Interviewer: What is the target?

Designer: It is a fungal protein, or possibly one domain of it, annotated as containing a clathrin/coatomer adaptor adaptin-like N-terminal domain. The site is a mostly helical surface where nonpolar side chains lie among charged ones.

Interviewer: The target sequence is: MASFLESSYSLVHQDNLSDVPSMSELRTQLEKGTDESKIDTMKRILTIMLNGDPMPQLLMHIIRFVMPSKNKNLKKLLYFYYEICPKLDANGKLKQEMILVCNGIRNDLQAANEFIRGK

The starting design, a 73-residue minibinder, is: SSALERLREVIARMVANAYKEDPNMTEEELREHAEDQYNFIKDALGNPEFDLSEEELKEFIDKAVEEAKKLAQ

Structure prediction before any mutation:
């Protein structure tokens, strides 16, 4: 009984840190969110990064769950993220994940060319 | 602020990349590109530190373009 109540109090105190989501929360929101909720999540991520936290651990989740979206607003935020994110590994070489980024950009450019004709 | 400085550094890299792709861009085109990026992220994030006056914005954009030219050399 007391142990359960102490856990409940701990959870409440953690929730009082509004606007500072855990890494687990960010990953879940990216994985399971709608495009609209992912826009809000990306805005939060970009704000944290501009305040000085490069958040390298999110790169694969963003590649997997944000890059496939066709939502124009989400894509603009995604490309801004790619400008900010660390691209080099500890040895100063391009991260292997950047191959996936390049492929995704190529696929987006192909789709845009098809839409330009159809306006 | 340090967030504003990071934003300027990011914008400078974005402008430098555009300049490398099109070296015929004029000074005015470089400034316009930088301002477009600033307005996009300011409106998207809503961070009040990014709400610059007209004079502050001119200085911010000038510095970003100056840095972009150095990066593109």
């Amino acid at each position: 009984m007391a142990s359960f109540l102490e856990s409940s109090y701990s959870l409440v105190h953690q929730d009082n840190l509004s606007d500072v989501p855990s890494m687990s929360e960010l990953r879940t929101q990216l994985e399971k969110g709608t495009d609209e909720s992912k826009i809000d999540t990306m805005k939060r991520i970009l704000t944290i990064m501009l305040n000085g936290d490069p958040m390298p651990q999110l790169l694969m989740h963003i590649i997997r769950f944000v890059m496939p979206s066709k939502n124009k607003n989400l894509k603009k935020l995604l490309y801004f993220y790619y400008e900010i994110c660390p691209k080099l590994d500890a040895n100063g070489k391009l991260k292997q994940e950047m191959i996936l980024v390049c492929n995704g950009i190529r696929n987006d450019l192909q789709a845009a060319n098809e839409f330009i004709r159809g306006k | 602020s340090s967030a504003l400085e990071r934003l300027r550094e990011v914008i400078a890299r974005m402008v430098a990349n555009a300049y490398k792709e099109d070296p015929n861009m004029t000074e005015e085109e470089l400034r316009e590109h930088a301002e477009d990026q600033y307005n996009f992220i300011k409106d998207a994030l809503g961070n009040p530190e990014f709400d610059l006056s007209e004079e502050e914005l001119k200085e911010f954009i000038d510095k970003a373009v100056e840095e972009a030219k150095k990066l593109a050399q």

How do they meet?

Designer: Binder helix 1 runs past target L50, F80, E83 and I84. Helix 2 meets target K43, L46, K76, L77 and F80, and a loop after it reaches L50. All structures and binding outcomes here are computed predictions, not measurements. Each mutant is compared with the reference, the best design so far.

Interviewer: What happens with F to L at position 40, in helix 2?

Designer: Predicted binding is weaker. The phenylalanine lies against target K76, L77 and F80, and with leucine no reliable pose emerges. Leucine is also hydrophobic, but its shape may suit this spot less well.

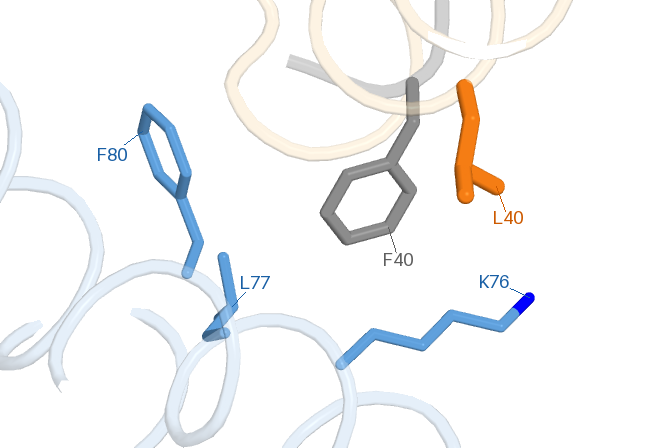
F to L at position 40 beside target K76, L77 and F80, with the old side chain gray, the new one orange and target residues blue. The close-ups each come from a single predicted structure, whose polar contacts are dashed; some don't hold up in repeat predictions, and the text doesn't count them.

Interviewer: And R to A at position 6, in helix 1?

Designer: Predicted binding is much weaker. The arginine hydrogen-bonds to the backbone of target L50 and rests against L50 and G52. Alanine has neither the reach nor a side-chain donor, which probably explains why the model cannot place this mutant with confidence.

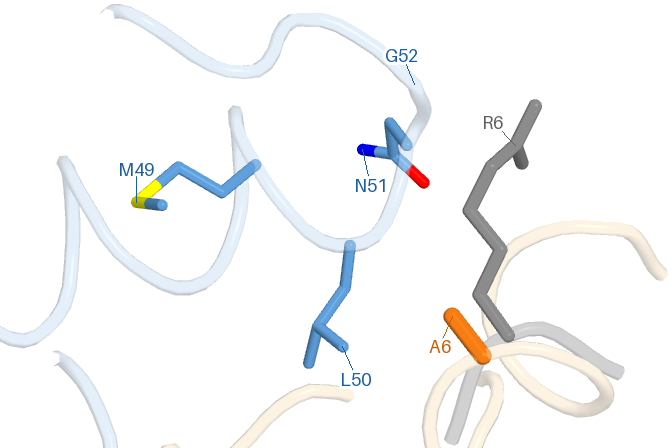
R to A at position 6, with target M49, L50, N51 and G52.

Interviewer: What about F to Y at position 50, in the loop?

Designer: That gives weaker predicted binding and an uncertain pose. Binder F50 touches target L50, a nonpolar contact where an added hydroxyl may find no partner.

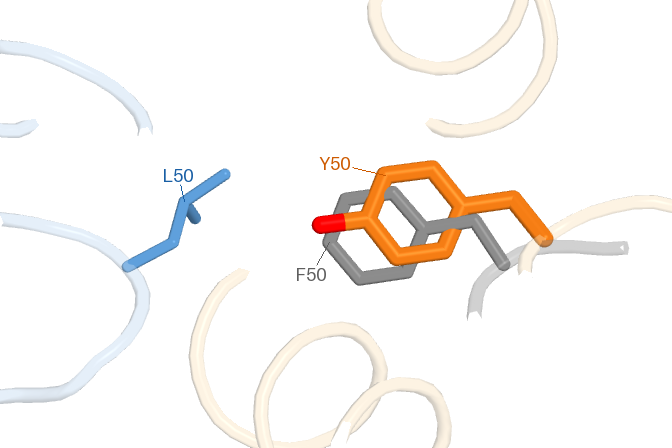
F to Y at position 50, with target L50.

Interviewer: How does Q to D at position 37, in helix 2, fare?

Designer: Predicted binding is much stronger, and this mutant becomes the reference. Both side chains only graze target F80, so the contacts don't explain the gain. A negative charge might suit the nearby target K76, but this model shows no salt bridge between them.

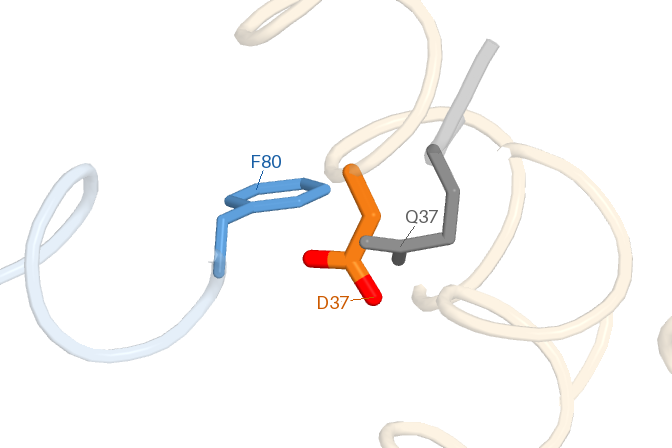
Q to D at position 37, with target F80.

Interviewer: What does R to K at position 13, in helix 1, do?

Designer: Predicted binding is essentially unchanged, so the reference stays. Arginine forms a salt bridge with target E83 and a hydrogen bond to its backbone, whereas lysine hardly reaches it. Those bonds seem dispensable while the rest of the interface is intact.

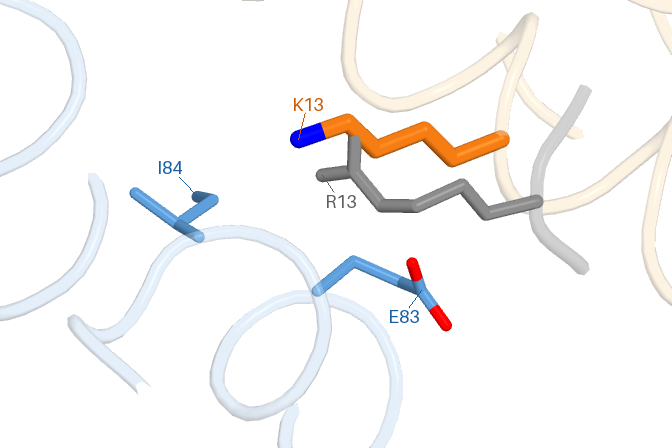
R to K at position 13, with target E83 and I84.

Interviewer: And R to F at position 6?

Designer: It is predicted to bind far more weakly, with no dependable pose. The ring offers bulk but cannot donate arginine's hydrogen bond to the target L50 backbone, so size alone seems insufficient.

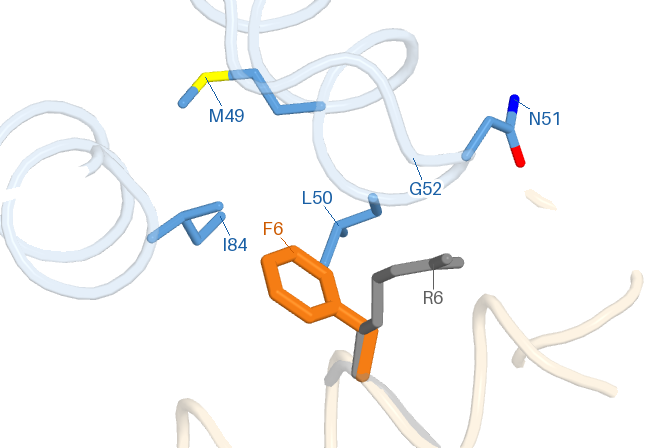
R to F at position 6, overlaid on the reference pose, with target M49, L50, N51, G52 and I84.

Interviewer: What about A to Y at position 44, in helix 2?

Designer: Much weaker binding is predicted. The alanine sits just within reach of target K43 and L77. The mutant has no trustworthy pose, but a plausible reading is that the gap is too narrow for a ring.

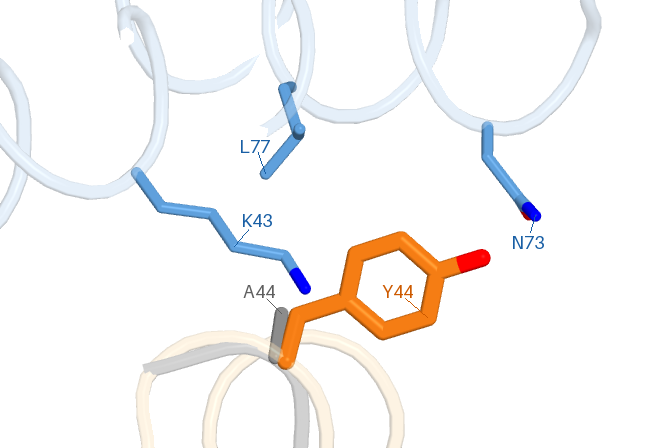
A to Y at position 44, overlaid on the reference pose, with target K43, N73 and L77.

Interviewer: How about A to L at position 3, early in helix 1?

Designer: Predicted binding is far weaker. Alanine only brushes target L50 and N51. Leucine does settle against L50, but the binder shifts. Binder F40 and A44 gain contacts with target N73 and K43, while F40 leaves F80, L45 leaves K43, and R13 loses its bond to the E83 backbone. The local gain apparently costs a better overall fit.

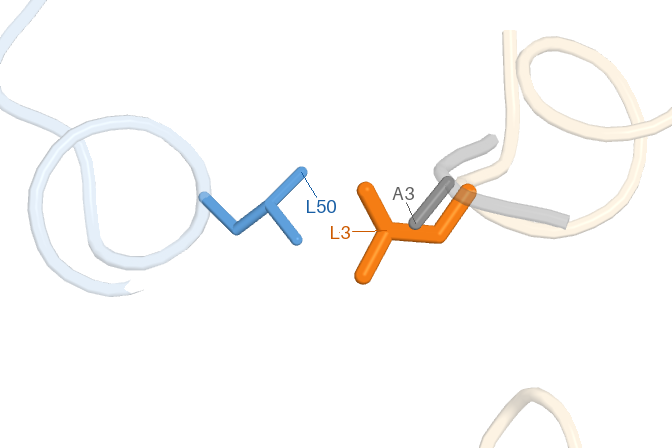
A to L at position 3, with the earlier binder overlaid on the new pose and target L50 drawn.

Interviewer: And I to V at position 11, in helix 1?

Designer: Here predicted binding is much weaker, and the pose is unresolved. Isoleucine makes only glancing contact with target F80, too little to explain the loss. The missing methyl group might matter for the binder's own core.

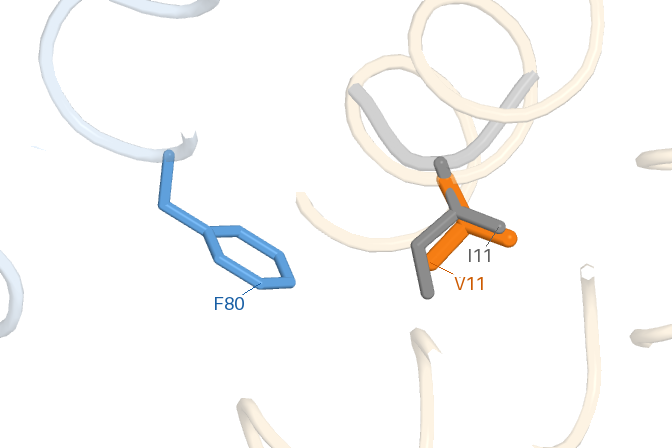
I to V at position 11, overlaid on the reference pose, with target F80.

Interviewer: What comes of F to V at position 40?

Designer: Predicted binding stays about level, and the reference is kept. Valine holds on to target K76 and L77 but not F80, and the binder moves. Binder D37 gains a salt bridge with K76, and binder E21 meets target R106 and L109. Meanwhile R6 loses its hydrogen bond to L50, M14 leaves E83, and L45 leaves K43. Gains and losses may cancel in this different pose.

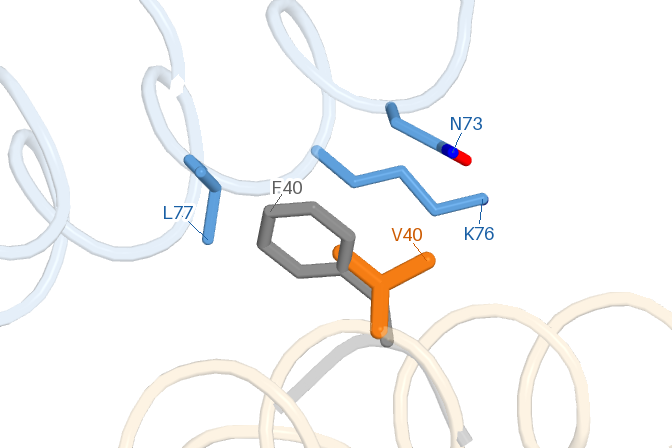
F to V at position 40, with the earlier binder overlaid on the new pose and target N73, K76 and L77 drawn.

Interviewer: And F to Y at position 40?

Designer: The prediction is much weaker binding, without a credible pose. Tyrosine keeps the ring that lies against target K76, L77 and F80, so its hydroxyl is the likely difficulty, through crowding or burial of a polar group.

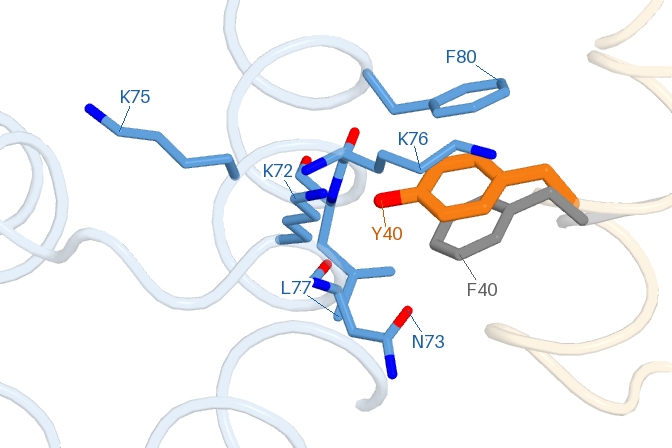
F to Y at position 40, overlaid on the reference pose, with target K72, N73, K75, K76, L77 and F80.

Interviewer: What about R to K at position 6?

Designer: Predicted binding is far weaker, and no convincing pose is found. Lysine keeps the positive charge, so charge alone doesn't seem to be enough. Taken with alanine and phenylalanine, this suggests that arginine's long reach and flat, hydrogen-bonding tip suit the backbone around target L50.

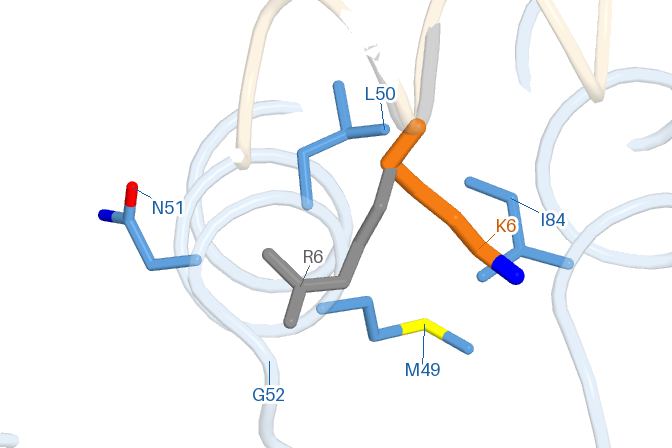
R to K at position 6, overlaid on the reference pose, with target M49, L50, N51, G52 and I84.

Interviewer: How does N to M at position 47, in the loop, do?

Designer: Stronger binding is predicted, so the reference now carries D37 and M47. Asparagine has no lasting contact with the target, while methionine lies against target T47. Its flexible, nonpolar chain probably extends the interface without disturbing the rest.

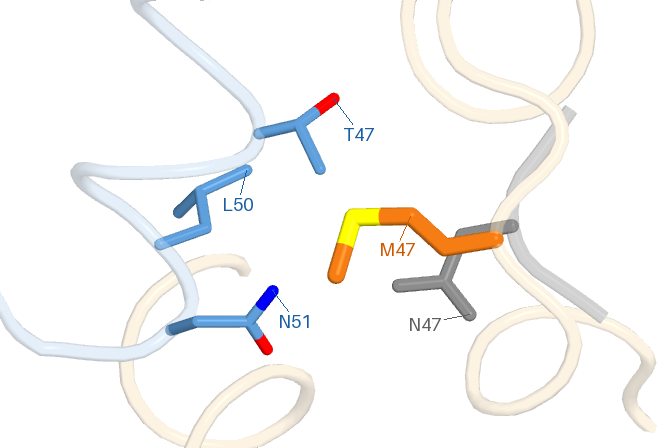
N to M at position 47, with target T47, L50 and N51.

Interviewer: And F to E at position 40?

Designer: Predicted binding is weaker. Glutamate still touches target K76 and forms a salt bridge with it, but gives up L77 and F80. The charge pair apparently doesn't repay the lost nonpolar contact.

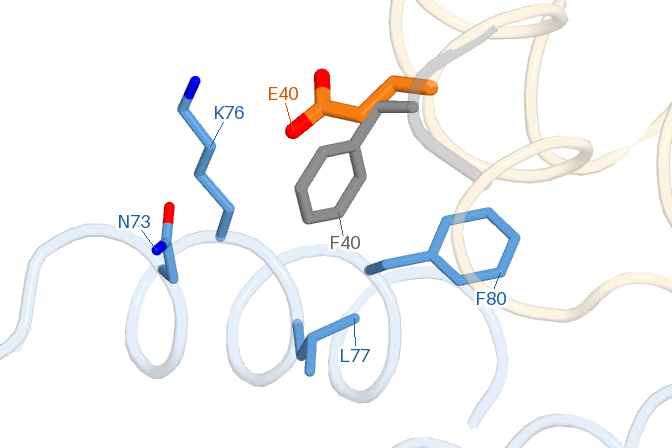
F to E at position 40, with target N73, K76, L77 and F80.

Interviewer: What about two mutations in helix 1, R to K at position 13 and N to V at position 17?

Designer: Together they make predicted binding much weaker. Lysine again loses arginine's bonds to target E83, and valine also loses asparagine's hydrogen bond to it. Binder L7 gains contact with target F80, but F40 loses it. Since the lysine alone was neutral on an earlier reference, suspicion falls on the valine, or on losing both links to E83 at once.

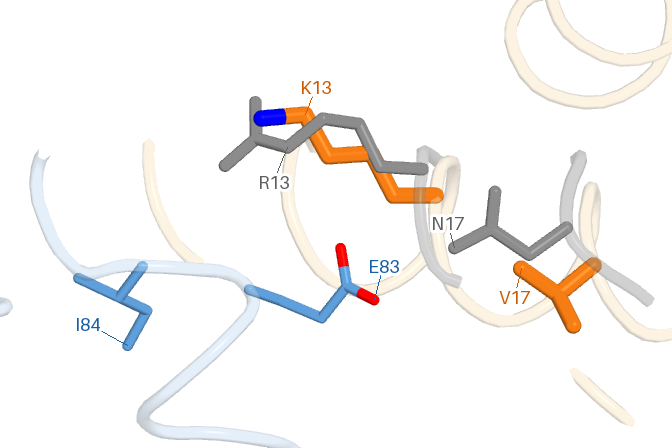
R to K at position 13 and N to V at position 17, with target E83 and I84.

Interviewer: And A to L at position 3 with N to L at position 17?

Designer: This pair is predicted to bind far more weakly. Binder L3 meets target L50, and L17 trades the E83 hydrogen bond for contact with target Y79, D108 and L109. The binder shifts, so M14 and D37 engage target K76, but R6 leaves L50, V10 leaves I84, and binder E9 comes near the like-charged E83. Leucine at position 3 was already costly alone, so the share of position 17 is unclear.

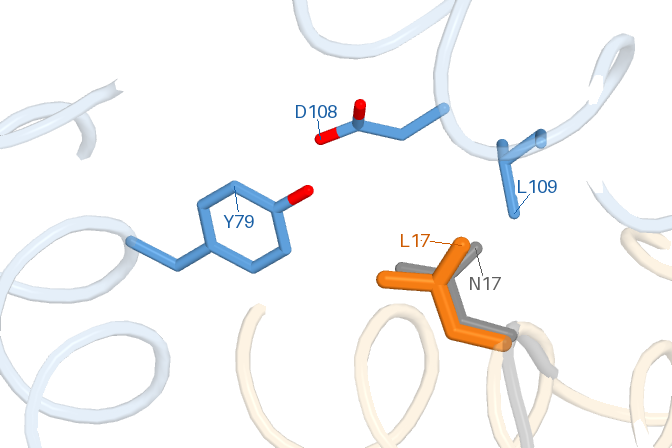
N to L at position 17, with the earlier binder overlaid on the new pose and target Y79, D108 and L109 drawn.

Interviewer: What does A to L at position 44 do?

Designer: Predicted binding is much weaker. Where alanine skims target K43 and L77, leucine presses on K76 and L77. Binder F40 then loses L77 and F80, and M14 loses F80 too. As with tyrosine, the bulk probably keeps its neighbours from seating.

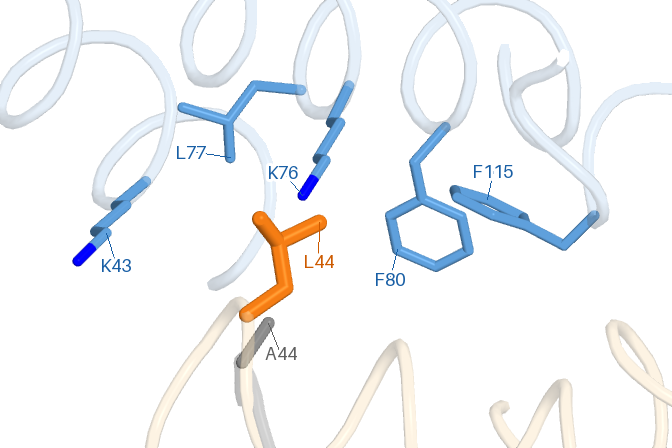
A to L at position 44, with target K43, K76, L77, F80 and F115.

Interviewer: And A to P at position 3 with I to M at position 41, in helix 2?

Designer: Predicted binding is stronger, and both mutations join the reference. Proline turns a marginal touch into packing against target L50 and N51, and its compact ring is usually tolerated at the start of a helix. Methionine keeps isoleucine's contact with target F80 and also reaches L46. Binder D37 now forms a salt bridge with target K76. Neither mutation appears alone, so the credit can't be divided.

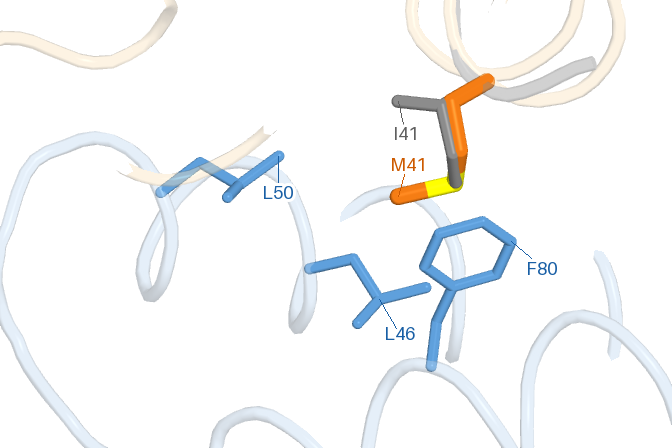
I to M at position 41, with target L46, L50 and F80.

Interviewer: Which design is best overall?

Designer: That last mutant, which carries P3, D37, M41 and M47. Its modelled interface is confident, and its predicted binding is much stronger than that of the starting design.

Its sequence is: SSPLERLREVIARMVANAYKEDPNMTEEELREHAEDDYNFMKDALGMPEFDLSEEELKEFIDKAVEEAKKLAQ

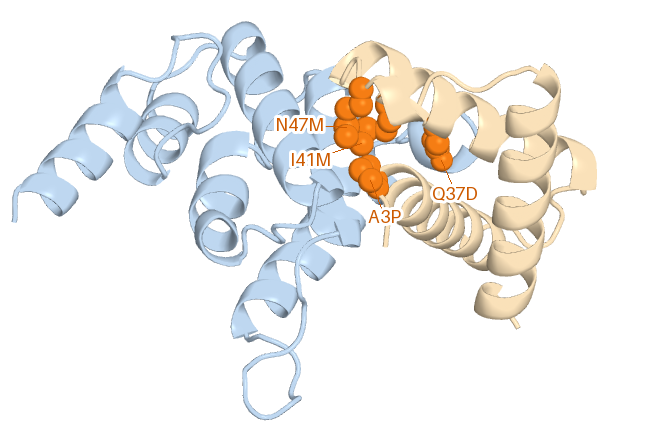
The whole final complex, with the target pale blue, the binder pale orange and side chains that differ from the start as orange spheres.

Interviewer: So what does this target want from a binder?

Designer: The predictions favor nonpolar cover on two patches. Binder V10, M14, F40 and M41 gather around target F80, while P3, L45, M47 and F50 cover the stretch from target K43 to N51. Around these, they favor arginine at position 6 for the L50 backbone, aspartate at 37 near K76, and a polar link to E83, supplied by N17 and the more replaceable R13. Position 40 does best with phenylalanine, matched only by valine in a shifted pose. Position 44 should stay small, and position 11 should keep its isoleucine.

They disfavor leucine at position 3, hydroxyls on the rings at 40 and 50, and giving up both links to E83. Above all, they disfavor a new contact that comes at the expense of the packing around target F80 and L50.